Engineer: The target is a Dabb family protein from Chitinophagaceae: MTHFSRRKFLGTASLATLATTAFGCISTNSRNTLQQPKQKLMHQVYYWLKNPDSEDDKQKLIKGLHELVTVKQIKYSHIGVPQVFKADDPLKNYHISLLMIFDEPSGIDEYHKDDIHQKFVKDCGGLWSKTIKFDALAV

The starting minibinder is: GPGNAQLILNPDSPPMTDEEYEMLFQFFLARGMTEEEAEEVLRQAREDWEEARRNGEPAPKNV

Modelled complex:
């Protein structure tokens, strides 16, 4: 029963020795630490309206989205409708689409905290029944 | 794979029907997701919807 705990003691001692040898290589690998790759972030959202026959609700969401895309971290945006709407086709029965591009992933976190985003959720969050979002990093 | 899908159900909407589930499942497959990935997105959305209703939360903020 006691041999199980002795193996753990021996393992921890060897790790401490290896950590001290790592300092000798830091100067050779510190070049260009500020040249981290920038990965743009694409944020896509599809909206399904609660009341799709209400033109007023649709226009209110569209207006809210036009205000939403003024958040300064958003470098590119597109607000649209399906090119061809088909109620019985799950790929073509969303009502509004949104695309945003951020220059780096931290931009979406700042976007979610922005007062403009909070106002959008407050004013328009009751208009849609569901959304689907896709977030993707550039390669 | 690139990008994760998230389905967000408005808490003040009715529960997802079986027909809606199947339509969304096919939507995710058509977008290139595996069956396992589509099932997980739908499962998570139902859990989030139930939790938001229990807590009296308005629409989720991650849109």

Analyst: Every structure and binding outcome here is computed rather than measured.

Engineer: The first trial is Val63Asn. The binder's terminal valine rests against target Phe120, Trp128 and Thr131, and its backbone hydrogen-bonds to Tyr111 and His117. What happens?

Analyst: Predicted affinity is about unchanged, so the starting design remains the baseline. Asn63 keeps target Phe120 and Tyr111 and trades the other contacts for hydrogen bonds to His43 and Tyr47, while binder Arg31 loses its bond to target Tyr46. The polar gains may offset the losses.

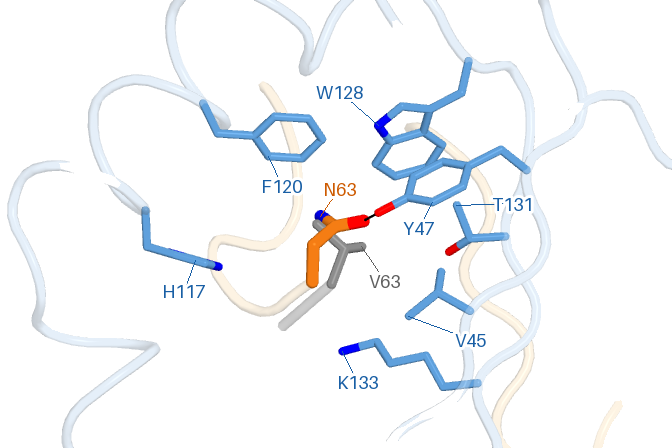
Val63Asn is shown with the old side chain gray, the new one orange and target residues, including Tyr47, Phe120 and Trp128, blue. Throughout, dashed lines are the polar contacts of just the one model drawn; the text follows the consensus of the predictions, so the two can differ.

Engineer: What about Leu9Ser? This leucine in the binder's strand lies against target Lys130.

Analyst: The variant is predicted to bind worse, so leucine stays. No reliable bound structure emerges, but serine is probably too small and polar to cover the lysine's hydrocarbon stem.

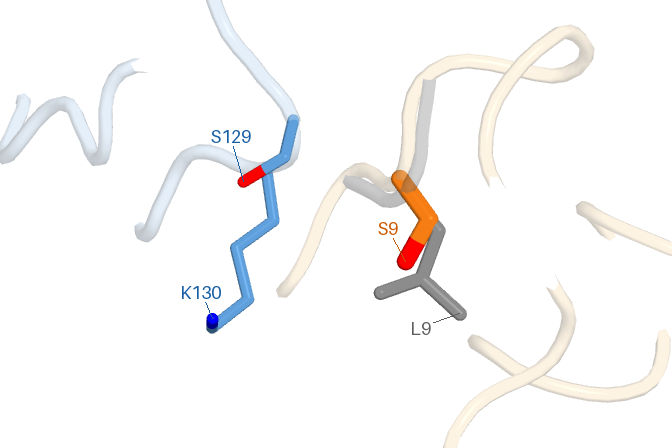
Leu9Ser appears beside target Ser129 and Lys130.

Engineer: And Ile8Gly/Leu9Ala? Binder Ile8 touches target Trp128 and pairs backbones with Thr131, while Leu9 meets target Lys130.

Analyst: Predicted affinity decreases sharply, and the pair is dropped. The binding mode is uncertain. Both mutations remove nonpolar surface, and glycine may loosen the strand, but their effects cannot be separated.

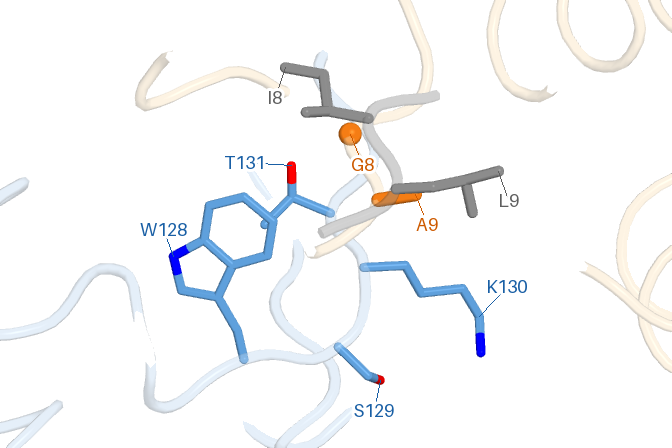
Ile8Gly/Leu9Ala is overlaid on the baseline's pose near target Trp128, Lys130 and Thr131.

Engineer: Ala59Thr/Pro60Val changes the binder's tail loop. The alanine contacts target Gly125 and Trp128, and the proline grazes Val121 and Trp128.

Analyst: The pair is predicted to be harmless, and the baseline stands. Thr59 keeps target Gly125, Val60 skims Val121, and binder Ile8 gains target Lys133. These tail positions seem tolerant.

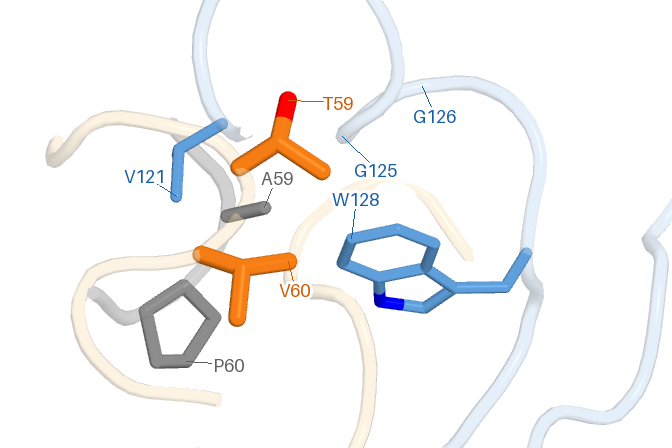
Ala59Thr/Pro60Val is drawn with target Val121, Gly125 and Trp128.

Engineer: How does Leu7Glu/Phe27Ser fare? The strand's Leu7 touches target Lys130 and Ile132. Phe27, in the binder's first helix, sits against target Pro90, Leu91, Ile132 and Phe134.

Analyst: It is predicted to destabilize the complex greatly and is discarded. The binder cannot be placed with confidence. A charge and a small polar group probably suit this largely hydrophobic patch poorly, though neither can be blamed alone.

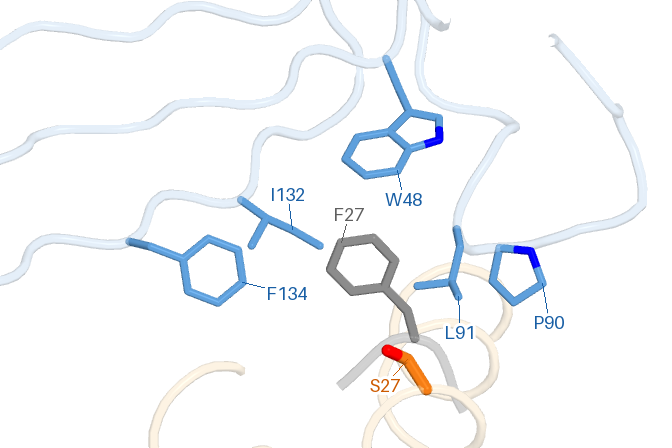
Phe27Ser is superimposed on the baseline's pose among target Pro90, Leu91, Ile132 and Phe134.

Engineer: Val63Thr returns to the valine that contacts target Phe120, Trp128 and Thr131. Does a hydroxyl matter?

Analyst: Predicted binding hardly moves, so valine stays. Thr63 keeps both aromatic contacts and hydrogen-bonds to target Tyr47, while binder Lys61 and Asn62 lose backbone bonds to the target. Threonine's valine-like shape may explain the tolerance.

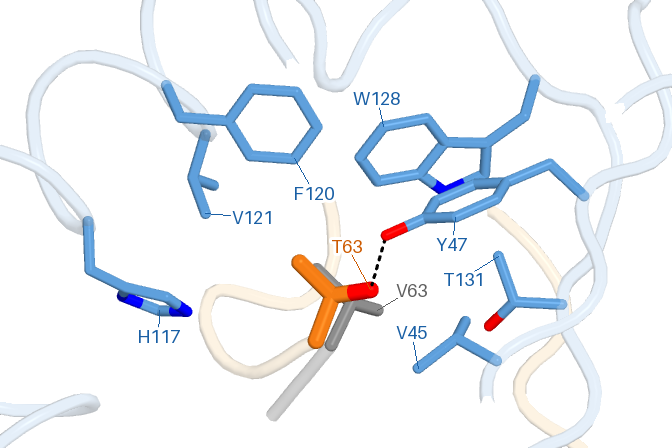
Val63Thr is shown with target Tyr47, Phe120 and Trp128.

Engineer: Ile8Trp enlarges the strand residue that meets target Trp128 and the Thr131 backbone. What follows?

Analyst: Predicted affinity decreases, and the mutation is left behind. Trp8 retains both contacts, and binder Val63 gains target Tyr47, but hydrogen bonds from binder Asn10 to target Gly125 and binder Asn62 to target Lys133 disappear. The bulky ring may displace its neighbours.

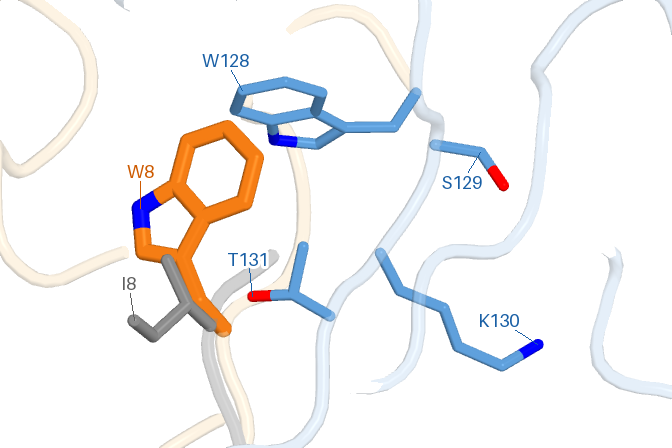
Ile8Trp appears alongside target Trp128 and Thr131.

Engineer: What about Ala5Lys, where the binder's strand touches target Phe134?

Analyst: Predicted affinity is similar, and the baseline is kept. However, the binder is modelled in a different arrangement, with Lys5 just brushing target His78. The result therefore does not show that lysine fits the original site.

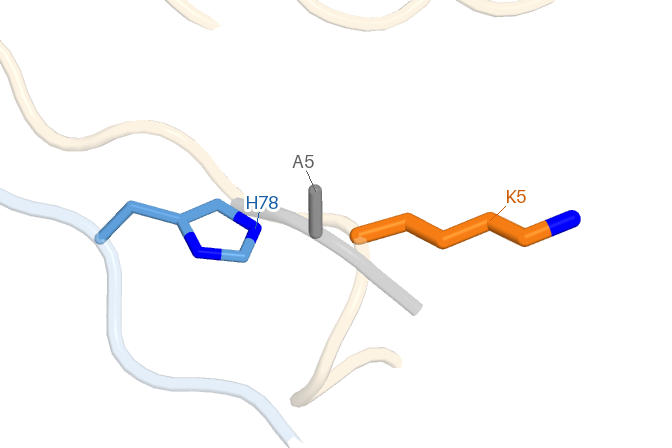
Ala5Lys is shown near target His78, with the old binder laid onto the new pose.

Engineer: Asn4Gly/Ser13Glu alters the loops flanking the binder's strand. Asn4 pairs backbones with target Asp135, and Ser13 lightly touches target Lys50 and Ser129.

Analyst: Predicted affinity increases greatly, making this the new baseline. Gly4 keeps the backbone bond, and Glu13 settles against target Lys50 and Ser129. Glycine may ease the backbone geometry, while glutamate offers more reach and a charge complementary to lysine. Either or both could be responsible.

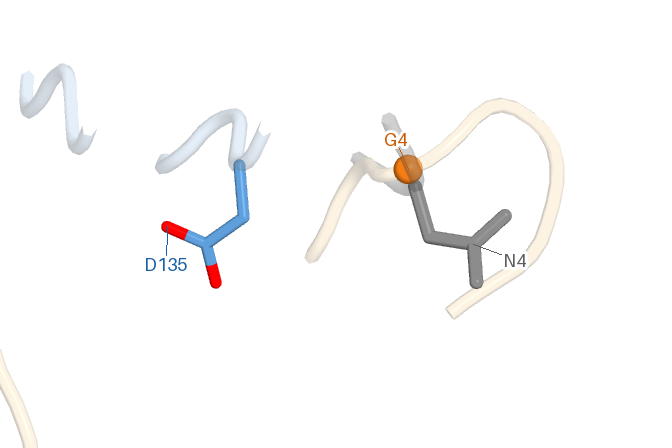
Asn4Gly is drawn beside target Asp135.

Engineer: Leu24His/Arg31Thr is in the binder's first helix. The leucine contacts target Lys130, and the arginine now lies against Leu91 and Phe134.

Analyst: The pair is predicted to be neutral and is not adopted. His24 still meets target Lys130, but Thr31 scarcely reaches Phe134. Binder Leu7 loses its packing with target Lys130, as do binder Ile8 and Asn10 with target Trp128. The contacts do not explain why this costs so little.

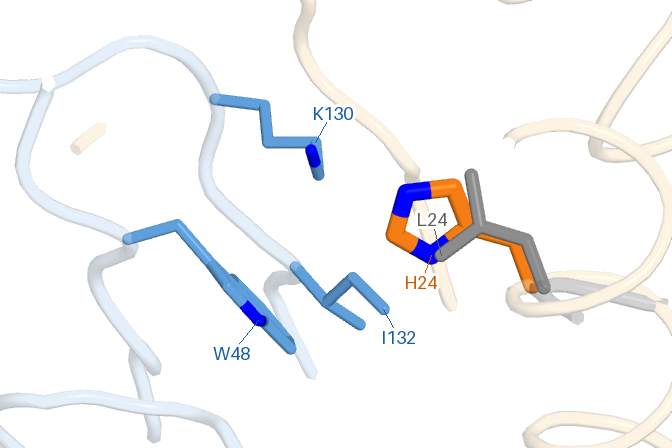
Leu24His appears with target Trp48, Lys130 and Ile132.

Engineer: And Leu7Lys alone, at the strand position touching target Lys130 and Ile132?

Analyst: That is predicted to bind far worse, so leucine remains. There is no dependable structure, but a positive charge beside the target's lysine and isoleucine plausibly brings repulsion and spoils hydrophobic packing. The earlier variant containing Leu7Glu also fits a need for a nonpolar residue.

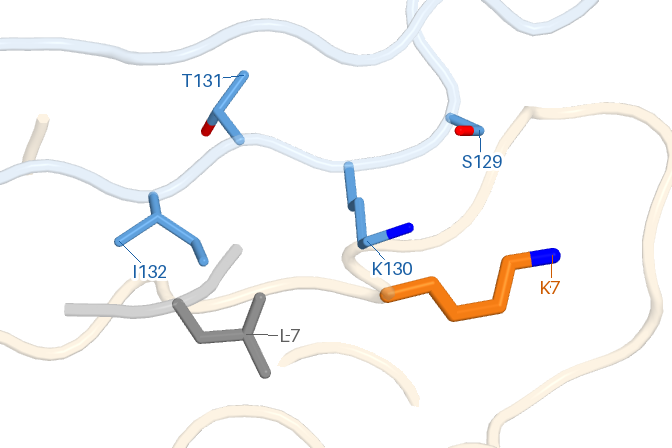
Leu7Lys is overlaid on the baseline's pose near target Lys130 and Ile132.

Engineer: Asn62Gly removes a side chain from the binder's tail. The asparagine touches target His112, and its backbone bonds to Lys133.

Analyst: The removal is predicted to be harmless, leaving the baseline as it is. Gly62 loses the histidine contact but keeps the backbone bond, suggesting that the side chain is dispensable.

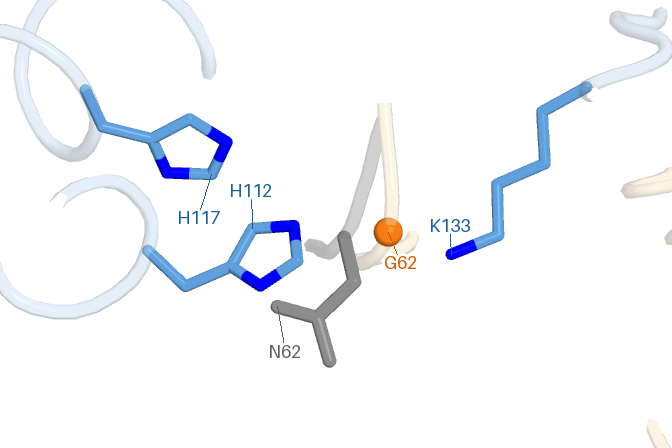
Asn62Gly is shown with target His112, His117 and Lys133.

Engineer: What does Arg31Lys do? It keeps the charge of the helix residue lying against target Leu91 and Phe134.

Analyst: It is predicted to stabilize the complex and joins the baseline. Lys31 preserves both contacts and hydrogen-bonds to target Tyr46, which binder Phe27 now touches too. The slimmer side chain may position its charged tip better while its stem covers the nonpolar surface.

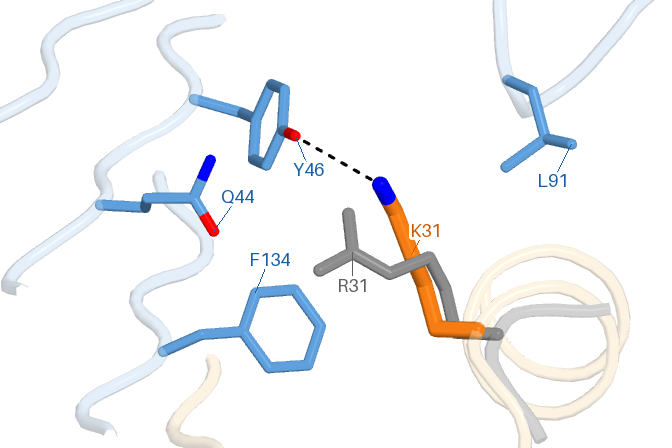
Arg31Lys is drawn among target Tyr46, Leu91 and Phe134.

Engineer: How about Asn62Ala/Val63Gln? Binder Asn62 now only skims target His112, His117 and Lys133. Val63 touches target Tyr47, with backbone bonds to Tyr111 and His117.

Analyst: Predicted affinity stays level, so neither is retained. Ala62 contacts target His112 and bonds through its backbone to Lys133. Gln63 lies against target Phe120, Trp128 and Thr131, adding hydrogen bonds to His43 and Thr131. The cost of burying polar groups may cancel these gains.

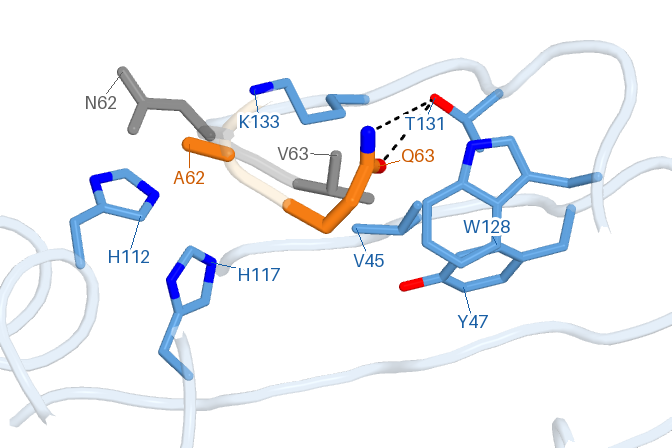
Asn62Ala/Val63Gln appears with target Tyr47, His112, Trp128 and Thr131.

Engineer: Ile8Thr puts a smaller, polar residue where the strand touches target Trp128 and pairs with Thr131. What is the result?

Analyst: This variant is predicted to bind better and becomes the baseline. Thr8 keeps the backbone bond. Both it and binder Pro60 lose packing with target Trp128, while binder Val63 gains target Thr131. A compact, beta-branched residue may preserve the strand while leaving room for the tail, whereas tryptophan may crowd it and glycine offers no such support.

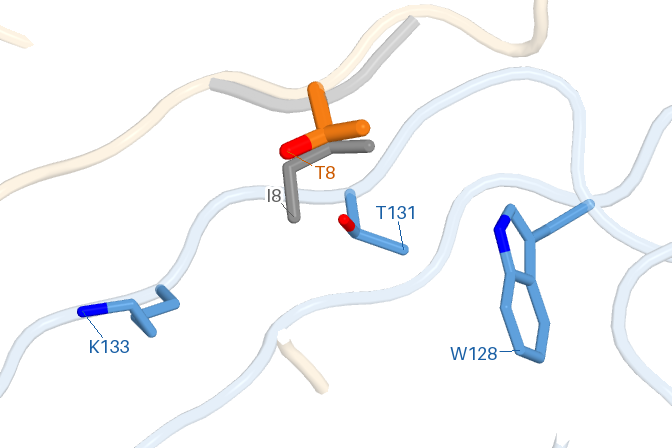
Ile8Thr is shown beside target Trp128, Thr131 and Lys133.

Engineer: Consider Asn10Asp/Glu51Arg. Binder Asn10, in a loop, hydrogen-bonds to the backbones of target Gly125, Trp128 and Ser129. Glu51, in the binder's second helix, has no consistent target contact.

Analyst: Little changes in predicted affinity, and the baseline holds. Asp10 keeps target Ser129 but gives up the other bonds and forms a salt bridge with Lys50, while binder Asp12 loses its own bridge to that lysine. Arg51 stays off the interface, and some other contacts shift. This looks like an exchange of interactions with no net gain.

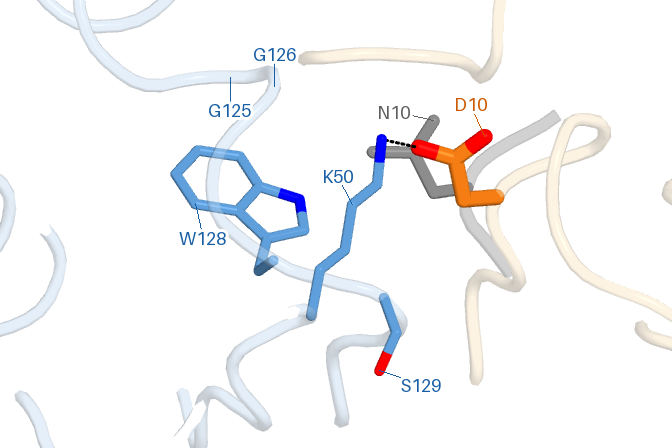
Asn10Asp is drawn with target Lys50, Gly125, Trp128 and Ser129.

Engineer: And Lys31Met? The helix lysine currently bonds to target Tyr46 and touches Phe134.

Analyst: The mutation is predicted to be harmful, so lysine stays. Met31 contacts target Leu91 and Phe134 but lacks the tyrosine bond, and the tail's contacts rearrange. The lost bond may matter, although the earlier tolerance of Leu24His/Arg31Thr suggests that a long, charged residue is not essential.

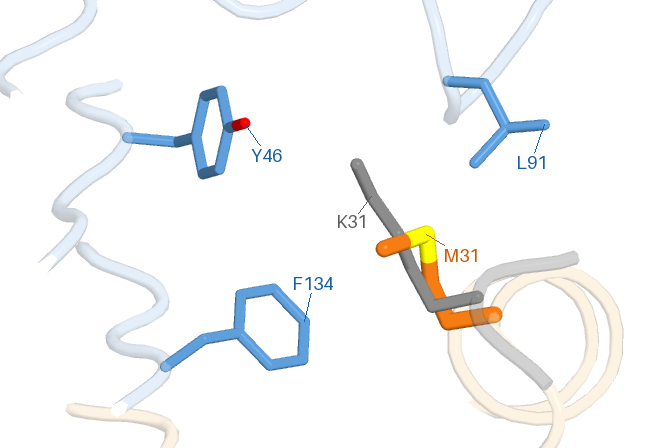
Lys31Met appears beside target Tyr46, Leu91 and Phe134.

Engineer: Gly4Ala adds a methyl group where the binder's loop pairs backbones with target Asp135. How does it fare?

Analyst: Predicted affinity decreases, and glycine is kept. Ala4 loses that bond and only grazes target Lys133, Phe134 and Asp135, while binder Lys61 loses its bond to target His117. Glycine's flexibility may make the pairing easier, although the original asparagine also forms it.

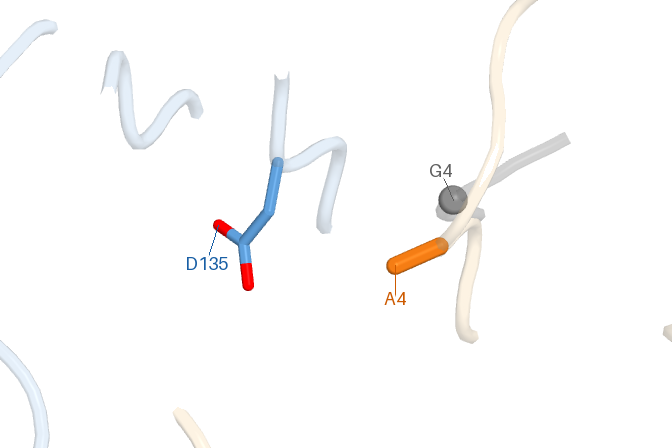
Gly4Ala is shown next to target Asp135.

Engineer: Which design is best overall?

Analyst: The one carrying Asn4Gly/Ile8Thr/Ser13Glu/Arg31Lys. It is predicted to bind far better than the start, with a confidently modelled interface. Its sequence is: GPGGAQLTLNPDEPPMTDEEYEMLFQFFLAKGMTEEEAEEVLRQAREDWEEARRNGEPAPKNV

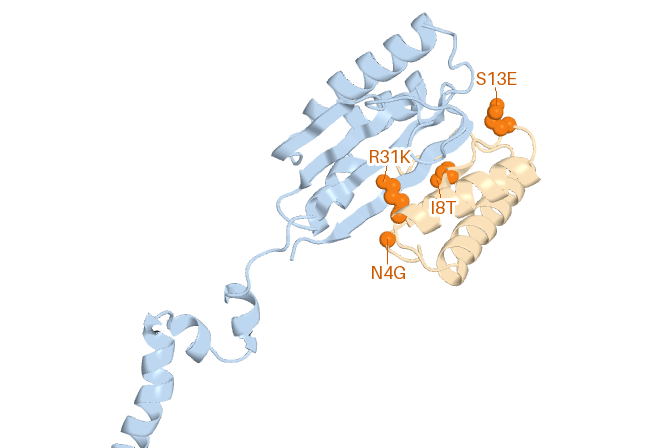
The whole final complex is shown with the target pale blue, the binder pale orange and the side chains that differ from the start as orange spheres.

Engineer: What does this target want from a binder?

Analyst: The predictions favor backbone pairing of binder positions 4, 6, 8 and 10 with target Asp135, Lys133, Thr131 and Ser129. Along that stretch they prefer glycine at 4, compact threonine at 8, and leucines at 7 and 9 against target Lys130.

In the binder's helix, aromatic Phe27 covers the hydrophobic patch around target Leu91, Ile132 and Phe134, and a lysine at 31 reaches target Tyr46. Acidic binder residues 12 and 13 sit by target Lys50, though the contributions of Phe27 and these acids are not isolated. The tail accepts varied side chains, and extra contacts there bring no clear predicted gain.

The predictions disfavor charge at binder position 7, a bulky ring at 8, serine at 9, alanine at 4, methionine at 31, and trimming positions 8 and 9 together.